A glutamate near the end of a helix stands out on this site, its charged side chain set among small hydrophobic residues. Acidic and nonpolar groups share the helix face, and beside it a strand offers backbone for hydrogen bonding. The target is a DUF1327 domain-containing protein from Morganellaceae, possibly just one domain of it, and the binder is an antibody Fv. All structures and effects on binding described here come from a prediction model, not from the laboratory.

Target sequence: MSKKYEYNANNFTHIDSAINVQVCVAPSNFNLLPIFTISVPVEKKDGEDIDYYRAEAIKKAKEVIVDVAKEAAV

Starting Fv: VH: QVQLVQSGAEVRKPGASTKVSCKASGYTFTSYRMHWVRQAPGQGLEWMGIIYVRLGAATYAQKLQGRVTMTRDTSTSTVYMELSSLRSEDTAVYYCARSFSVGGLTIFAMGYWGQGTLVTVSS VL: QSVLTQPSSVSGTPGQRVTISCSGSSSNIGAFSVNWYQQLPGTAPKLLIYGNNKRPSGVPDRFSGSKSGTSASLAISGLQSEDEADYYCAALDTSGTLYVFGGGTKLTVL

Backbone model:
Amino acid sequence: MSKKYEYNANNFTHIDSAINVQVCVAPSNFNLLPIFTISVPVEKKDGEDIDYYRAEAIKKAKEVIVDVAKEAAV
Amino acid sequence: QVQLVQSGAEVRKPGASTKVSCKASGYTFTSYRMHWVRQAPGQGLEWMGIIYVRLGAATYAQKLQGRVTMTRDTSTSTVYMELSSLRSEDTAVYYCARSFSVGGLTIFAMGYWGQGTLVTVSS
Amino acid sequence: QSVLTQPSSVSGTPGQRVTISCSGSSSNIGAFSVNWYQQLPGTAPKLLIYGNNKRPSGVPDRFSGSKSGTSASLAISGLQSEDEADYYCAALDTSGTLYVFGGGTKLTVL
Repeated sequence: MSKKYEYNANNFTHIDSAINVQVCVAPSNFNLLPIFTISVPVEKKDGEDIDYYRAEAIKKAKEVIVDVAKEAAV
Repeated sequence: QVQLVQSGAEVRKPGASTKVSCKASGYTFTSYRMHWVRQAPGQGLEWMGIIYVRLGAATYAQKLQGRVTMTRDTSTSTVYMELSSLRSEDTAVYYCARSFSVGGLTIFAMGYWGQGTLVTVSS
Repeated sequence: QSVLTQPSSVSGTPGQRVTISCSGSSSNIGAFSVNWYQQLPGTAPKLLIYGNNKRPSGVPDRFSGSKSGTSASLAISGLQSEDEADYYCAALDTSGTLYVFGGGTKLTVL
């Protein structure tokens, strides 16, 4: 069974040397919900398209969710 | 020795922005997370958000989403909290607080706190 | 309104044992560890208890924490005048804001 969260990257903005990506993390079905919106800066890399920044931002957002899950095991 | 030193008190007008700094020393800056917590006069603690210093990623309290930005500068070991569109109810002492570590693992508990920065919003 | 509910005040006399309650829900205390913070008058908060019941180095063993279901409790035995402070419970929360504090409890030592 997949994880109970979905990741949607939106709102890409230029900030200095990075693209800031807002990653919305929501439960895939029901409300346990929300619902973290995680602001993730991804360093600009010439020649990369939006899919690169989306993938990098979601990867970092998943690291945050792993930390949240660790606190449940304490 | 872990030390968090914050910038000095500020007075701002409604509608302005404030940017509070928190300079860290005595530990590996990028290995820990930094929280921001505020306390209005005579009130309790309110969590504002957390920045993952290594990643630069941040998440904010829902009621502050859209008005708060947390950033860091690894070359100066400094974290920043910027709050925009200030209102009188934003008058508070603002604290930075570093995550605690147990057995080499960081946890969400806030083990070390800065001295606090009073931000007063008045017309 | 606090997500975690604490009594606004508690009092005791030196040498007694007092408890401070913290009531939450399945989205916070029911799923995650409770931390407690002490704030002496005019000072920054200080971590008092982490992981429900563990003390950082330097915190006396007369401070203890416990958790059952969606509620937590801080107990202070051998109460001393220096324990007069505000006490906050806190936990992760997945229902809106990632980390939440209780409203705080003022402990008065009579």

Numbering runs sequentially along each chain. H: and L: mark the heavy and light chains, and unprefixed residues belong to the target.

The glutamate is Glu71, met at the outset by H:Phe108, L:Phe32 and L:Leu92. Further back along the helix, H:Arg33 forms a salt bridge with Asp67 and H:Arg54 with Glu63, while H:Tyr52 lies against Val64 and Asp67. On the strand, H:Ala58 and H:Thr59 hydrogen-bond to the backbone of Ser39 and Thr37, respectively. Each mutant is built on, and compared with, the incumbent, the leading design at that point.

Benchmarked against the incumbent, the H:S99N, H:F100L, L:F32I mutant ranks lower for predicted binding. The model cannot place it reliably. The CDR-H3 residues H:Ser99 and H:Phe100 have no lasting target contact, whereas L:Phe32 in CDR-L1 covers Val68, Glu71 and Ala72. Losing that cover may matter, though so may a reshaped CDR-H3.

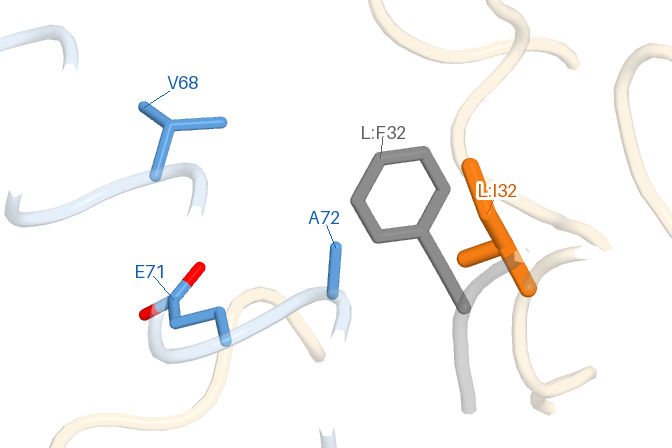
L:F32I beside Val68, Glu71 and Ala72, with the old side chain gray, the new one orange and target residues blue. These views use one predicted model apiece and draw its polar contacts as dashes; only those that persist from model to model count as bonds in the text.

The binder with H:Y52L, H:I107V and H:F108K is a far weaker predicted hit than the incumbent. Its docking is uncertain. H:Ile107 only grazes Glu71, but the edits also remove the CDR-H2 ring against Val64 and Asp67 and the CDR-H3 ring against Asp67 and Glu71. Lysine might seem suited to these acids, yet a flexible charged chain is probably a poor substitute for a broad nonpolar surface.

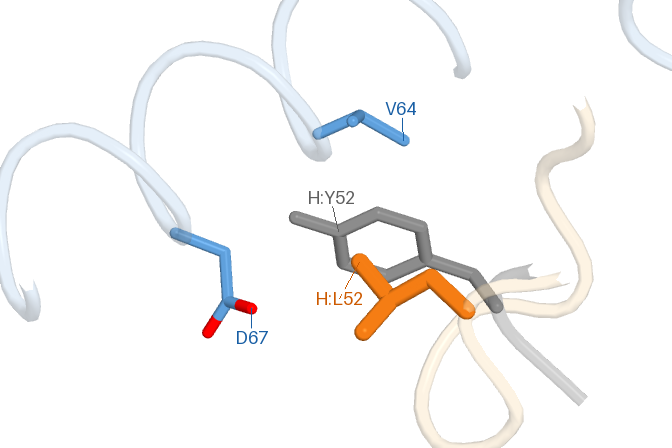
H:Y52L near Val64 and Asp67.

If we introduce L:A31I and L:S33A, the model predicts tighter binding. L:Ile31 rests against Ala72, which the alanine hardly reached, and L:Ala33 gives up the serine's faint contact with Glu71 and Val74. In CDR-L3, L:Gly96 gains a backbone hydrogen bond with Ile35. Added hydrophobic contact at the helix end plausibly helps, though neither edit is tested alone. This mutant becomes the incumbent.

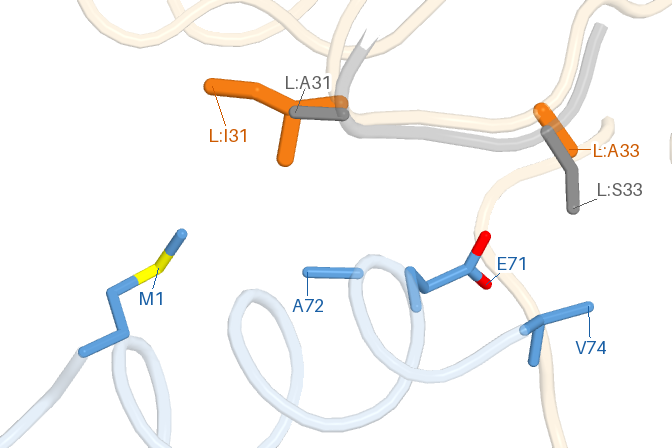
L:A31I and L:S33A with Glu71, Ala72 and Val74.

Measured against this new incumbent in the model, the H:R33Q, H:T59P mutant ranks far lower for binding. No dependable complex emerges. Glutamine lacks the charge for the CDR-H1 salt bridge to Asp67, and proline lacks the hydrogen-bond donors of H:Thr59, which bonds to the Thr37 backbone and leans on Ile38. Giving up both polar anchors may be too much in this setting.

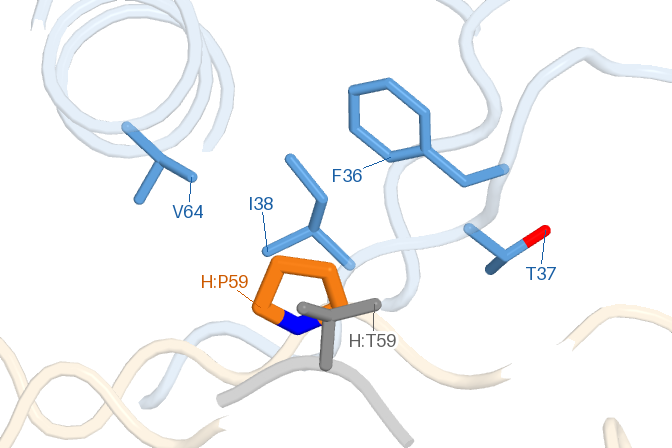
H:T59P beside Phe36, Thr37, Ile38 and Val64.

With H:Y52K, L:D93W and L:G96N, the binder is a much weaker predicted hit. Its position on the target is unresolved. H:Tyr52, which now also hydrogen-bonds to Asp67, loses its ring, and lysine is likely a poor partner for Val64. The other edits could distort CDR-L3, adding bulk at the noncontacting L:Asp93 and replacing the flexible glycine that bonds to Ile35.

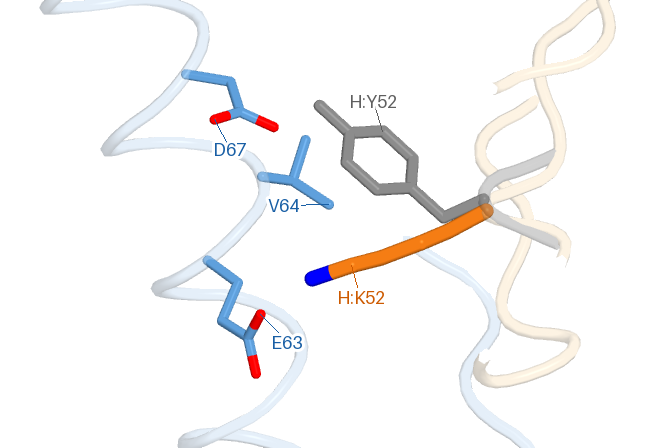
H:Y52K, laid onto the earlier design's pose, with Glu63, Val64 and Asp67.

If we introduce L:L92F, L:T94S and L:T97S, we can expect looser binding. L:Phe92 reaches Val68 and Ala72 in place of the leucine's Glu71, while the serines relinquish the threonines' contacts with Ile35, firm for L:Thr94 and slight for L:Thr97. The Fv moves: H:Arg33 and H:Tyr52 gain polar bonds to Glu71, but H:Tyr52 loses its hydrogen bond to Asp67, and H:Thr59 leaves Ile38. The new contacts apparently do not repay the old.

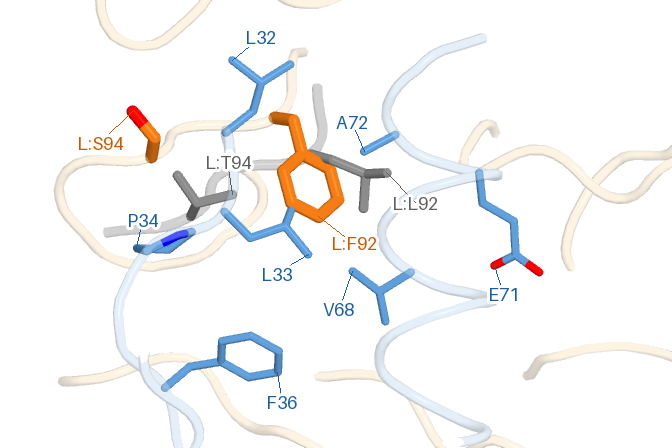
L:L92F and L:T94S among Pro34, Phe36, Val68, Glu71 and Ala72.

Benchmarked against the incumbent, the H:L55Y, H:F108R, L:L92V mutant ranks far lower for predicted binding. The model finds no convincing placement. H:Leu55 lies against Lys60 and Glu63, L:Leu92 against Glu71, and H:Phe108 across Asp67, Val68 and Glu71. Arginine, like lysine before it, brings charge to a position that seems to favor nonpolar contact, although the accompanying edits may share the blame.

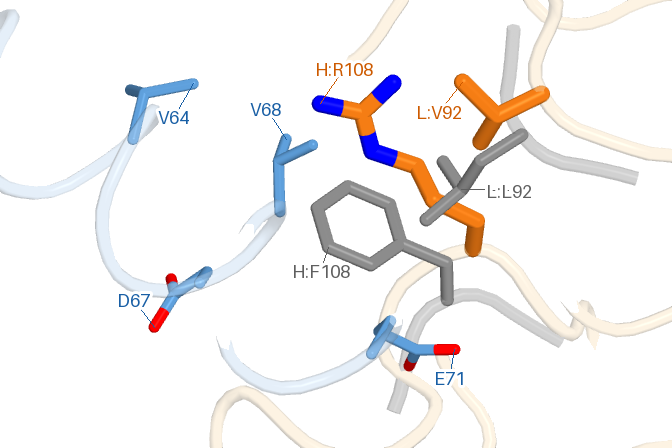
H:F108R and L:L92V, laid onto the earlier design's pose, with Val64, Asp67, Val68 and Glu71.

The binder with H:R33Q, H:Y52W and H:F108I is a stronger predicted hit than the incumbent. H:Gln33 merely brushes Asp67, so that salt bridge is dispensable here. H:Trp52 retains the tyrosine's contacts, including a hydrogen bond to Asp67, and extends to Val68. H:Ile108 withdraws from Asp67 and Val68 but still rests on Glu71 and bonds to it through the backbone. The larger indole may be filling space that the smaller isoleucine vacates. All three edits are carried forward.

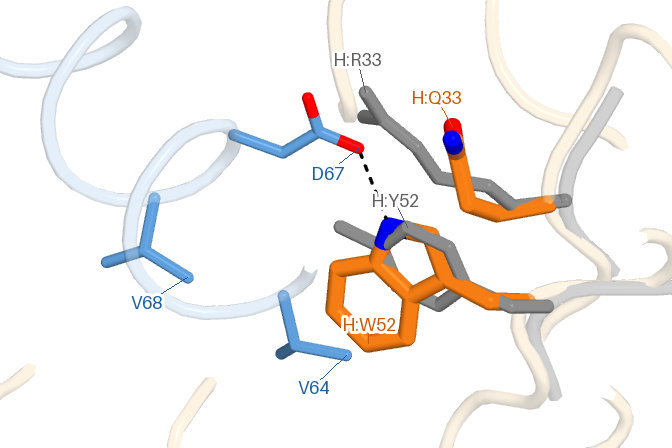
H:Y52W and H:R33Q beside Val64, Asp67 and Val68.

If we introduce H:W52Y, H:I108F and L:F32G, the forecast is much looser binding. The complex is no longer well defined. The reversions restore the original rings without the H:Arg33 salt bridge, while glycine strips away the side chain covering Val68, Glu71 and Ala72. Together they may leave too little hold on the helix.

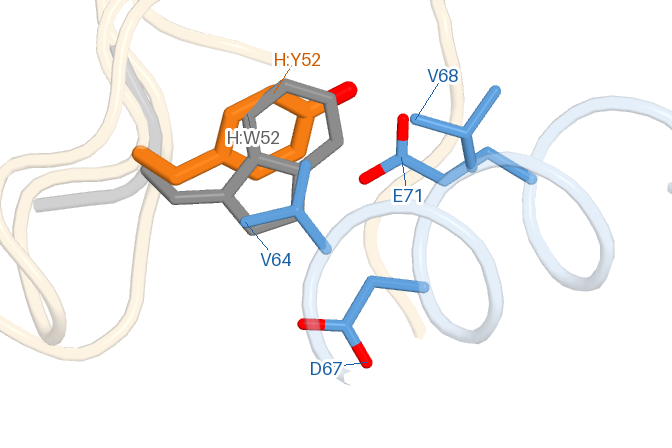
H:W52Y with Val64, Asp67, Val68 and Glu71.

Set against the incumbent, the H:A58I, H:T59S, L:G96F mutant ranks lower for computed binding. H:Ile58 preserves the backbone bond with Ser39 without adding contact. H:Ser59 loses the bond to Thr37 and only skims the strand, and L:Phe96 loses the bond to Ile35. The weakened hydrogen bonding along the strand is a likely cost.

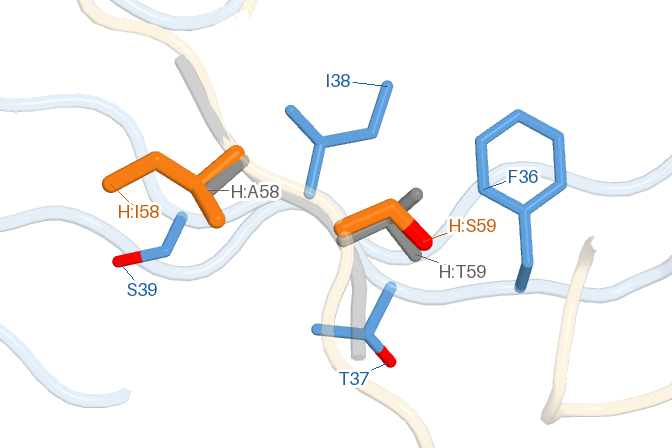
H:A58I and H:T59S along Phe36, Thr37, Ile38 and Ser39.

The binder with H:L55I, H:I107F and L:L92N is a weaker predicted hit. H:Ile55 adds Lys60 and Val64 to the leucine's Glu63 contact, but H:Phe107 and L:Asn92 both fall away from Glu71. The Fv resettles, bringing H:Arg54 into a salt bridge with Asp67 but also near the like-charged Lys70. H:Trp52 parts from Asp67, and H:Ile108 loses its bond to Glu71, losses that seem to outweigh the gains.

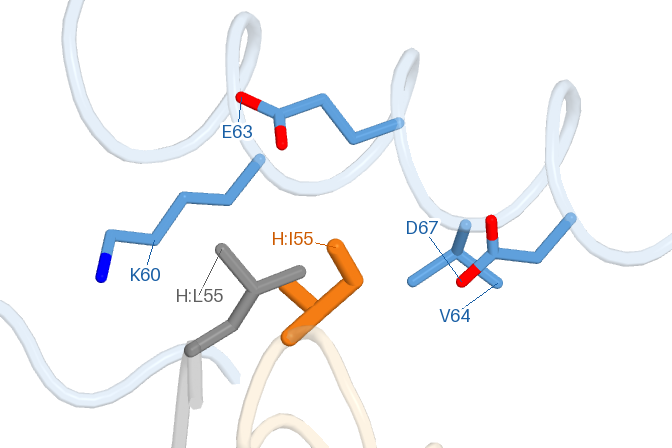
H:L55I beside Lys60, Glu63, Val64 and Asp67.

If we introduce H:R54T, H:G56Q and H:A58I, the model points to looser binding. H:Gln56 settles against Pro41, which glycine scarcely met, H:Ile58 keeps the Ser39 bond, and H:Leu55 gains a backbone bond to Lys60. However, H:Thr54 cannot reproduce the salt bridge with Glu63, and H:Trp52 slips off Val68. Either loss could account for the decline.

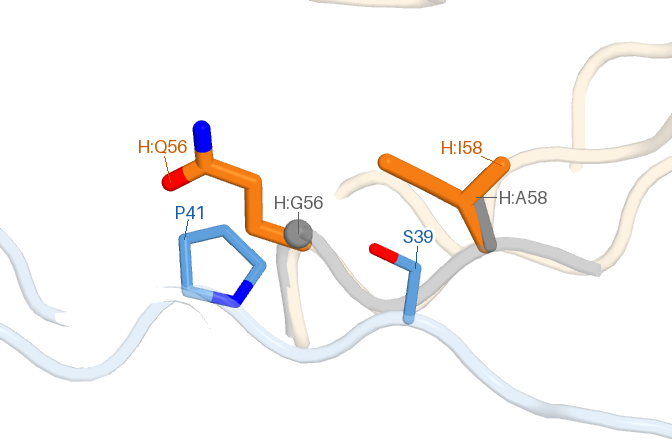
H:A58I and H:G56Q near Ser39 and Pro41.

Benchmarked against the incumbent, the H:I107L, L:F32I, L:S95T mutant ranks far lower for predicted binding. It cannot be docked with assurance. H:Ile107 and L:Ser95 make only glancing contacts, with Glu71 and Ile35 respectively, so suspicion falls on L:F32I, as in the first mutant. A branched side chain may fit poorly over the helix end, but the edit is not isolated in either case.

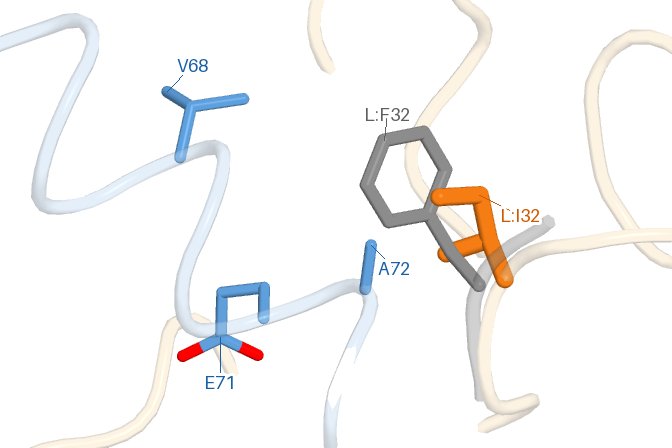
L:F32I, laid onto the earlier design's pose, with Val68, Glu71 and Ala72.

The binder with H:T59P, L:F32G and L:L92F is a stronger predicted hit than the incumbent. H:Pro59 trades the Thr37 hydrogen bond for nonpolar contact with Ile38. L:Gly32 all but leaves the helix, and L:Phe92 takes over the same Val68, Glu71 and Ala72 patch that L:Phe32 covered. H:Ile107 closes on Glu71, and L:Ile31 gains a backbone bond with Ala73. Each edit has appeared in a losing mutant, so context evidently matters: the glycine may make room for the ring arriving from CDR-L3. This mutant becomes the incumbent.

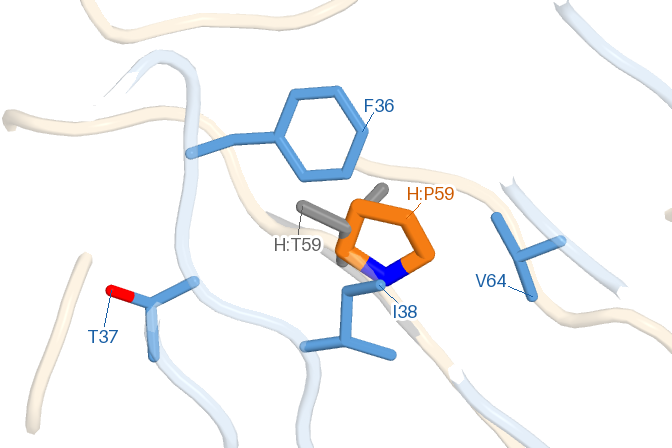
H:T59P with Phe36, Thr37, Ile38 and Val64.

If we introduce H:G56D, H:A57T and L:F92G, we can expect much looser binding. The model offers no trustworthy arrangement. With glycine at both L:32 and L:92, neither position supplies a ring for the helix end. Larger side chains may also crowd the turn where H:Gly56 and H:Ala57 skim Ser39 and Pro41.

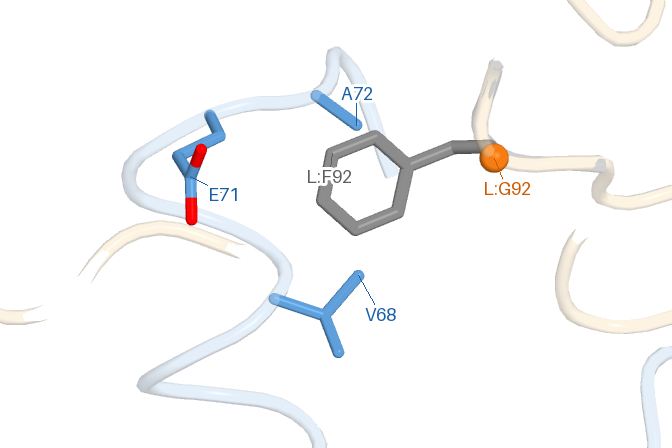
L:F92G, laid onto the earlier design's pose, with Val68, Glu71 and Ala72.

Compared with the incumbent, the H:W52Y, H:P59T mutant ranks far lower for predicted binding. H:Tyr52 still spans Val64, Asp67 and Val68 but lacks the hydrogen bond to Asp67, and H:Thr59 exchanges Ile38 for the Thr37 backbone. The Fv is displaced, costing H:Ile107 its Glu71 contact, H:Ile108 its bond to Glu71 and L:Ile31 its bond to Ala73. Tryptophan, proline or both therefore seem to position the distant loops.

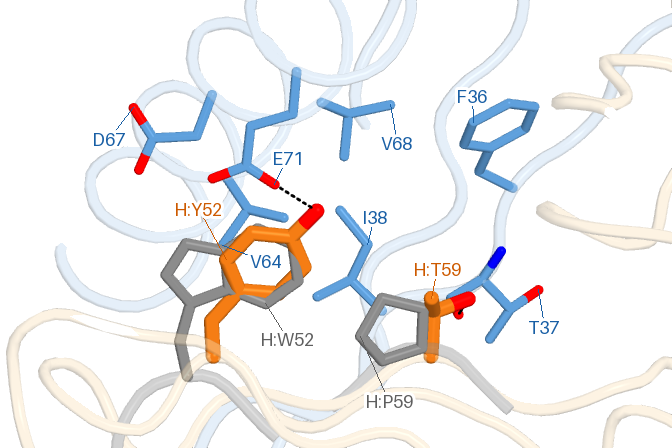
H:W52Y and H:P59T with Thr37, Ile38, Val64, Asp67, Val68 and Glu71.

The best design overall carries H:R33Q, H:Y52W, H:T59P, H:F108I, L:A31I, L:F32G, L:S33A and L:L92F. It is predicted to bind far better than the starting Fv, with a confidently modelled interface.

Final Fv: VH: QVQLVQSGAEVRKPGASTKVSCKASGYTFTSYQMHWVRQAPGQGLEWMGIIWVRLGAAPYAQKLQGRVTMTRDTSTSTVYMELSSLRSEDTAVYYCARSFSVGGLTIIAMGYWGQGTLVTVSS VL: QSVLTQPSSVSGTPGQRVTISCSGSSSNIGIGAVNWYQQLPGTAPKLLIYGNNKRPSGVPDRFSGSKSGTSASLAISGLQSEDEADYYCAAFDTSGTLYVFGGGTKLTVL

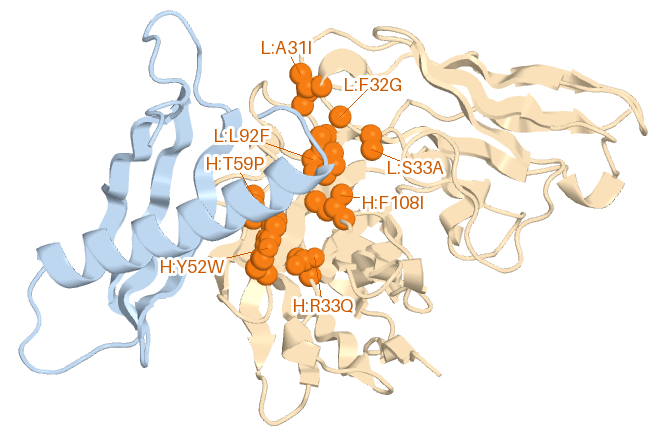
The whole final complex, with the target pale blue, the binder pale orange and side chains that differ from the start as orange spheres.

On this target, the predictions favor nonpolar cover of the helix, despite its acidic residues. They favor a large aromatic at H:52, with tryptophan spanning Val64 and Val68 and hydrogen-bonding to Asp67, and one ring over Val68, Glu71 and Ala72, best supplied by L:Phe92 alongside L:Gly32. Around Glu71, they favor isoleucines at H:107 and H:108, with backbone bonds from H:Ile108 and L:Ala33 to that glutamate and from L:Ile31 to Ala73. The salt bridge retained is H:Arg54 to Glu63, flanked by H:Leu55.

Along the strand, they favor small residues at H:58 and L:96 for backbone pairing with Ser39 and Ile35. Proline at H:59 meets Ile38, H:Tyr60 meets Ser39, L:Thr94 meets Ile35, and L:Leu98 meets Phe36 and the helix's Val68.

They disfavor mutants with positive charge at H:52 or H:108, a small or polar side chain at L:92, isoleucine at L:32, or added bulk at H:56 to H:58 or L:96. Since every edit comes in company, these preferences apply most securely as combinations.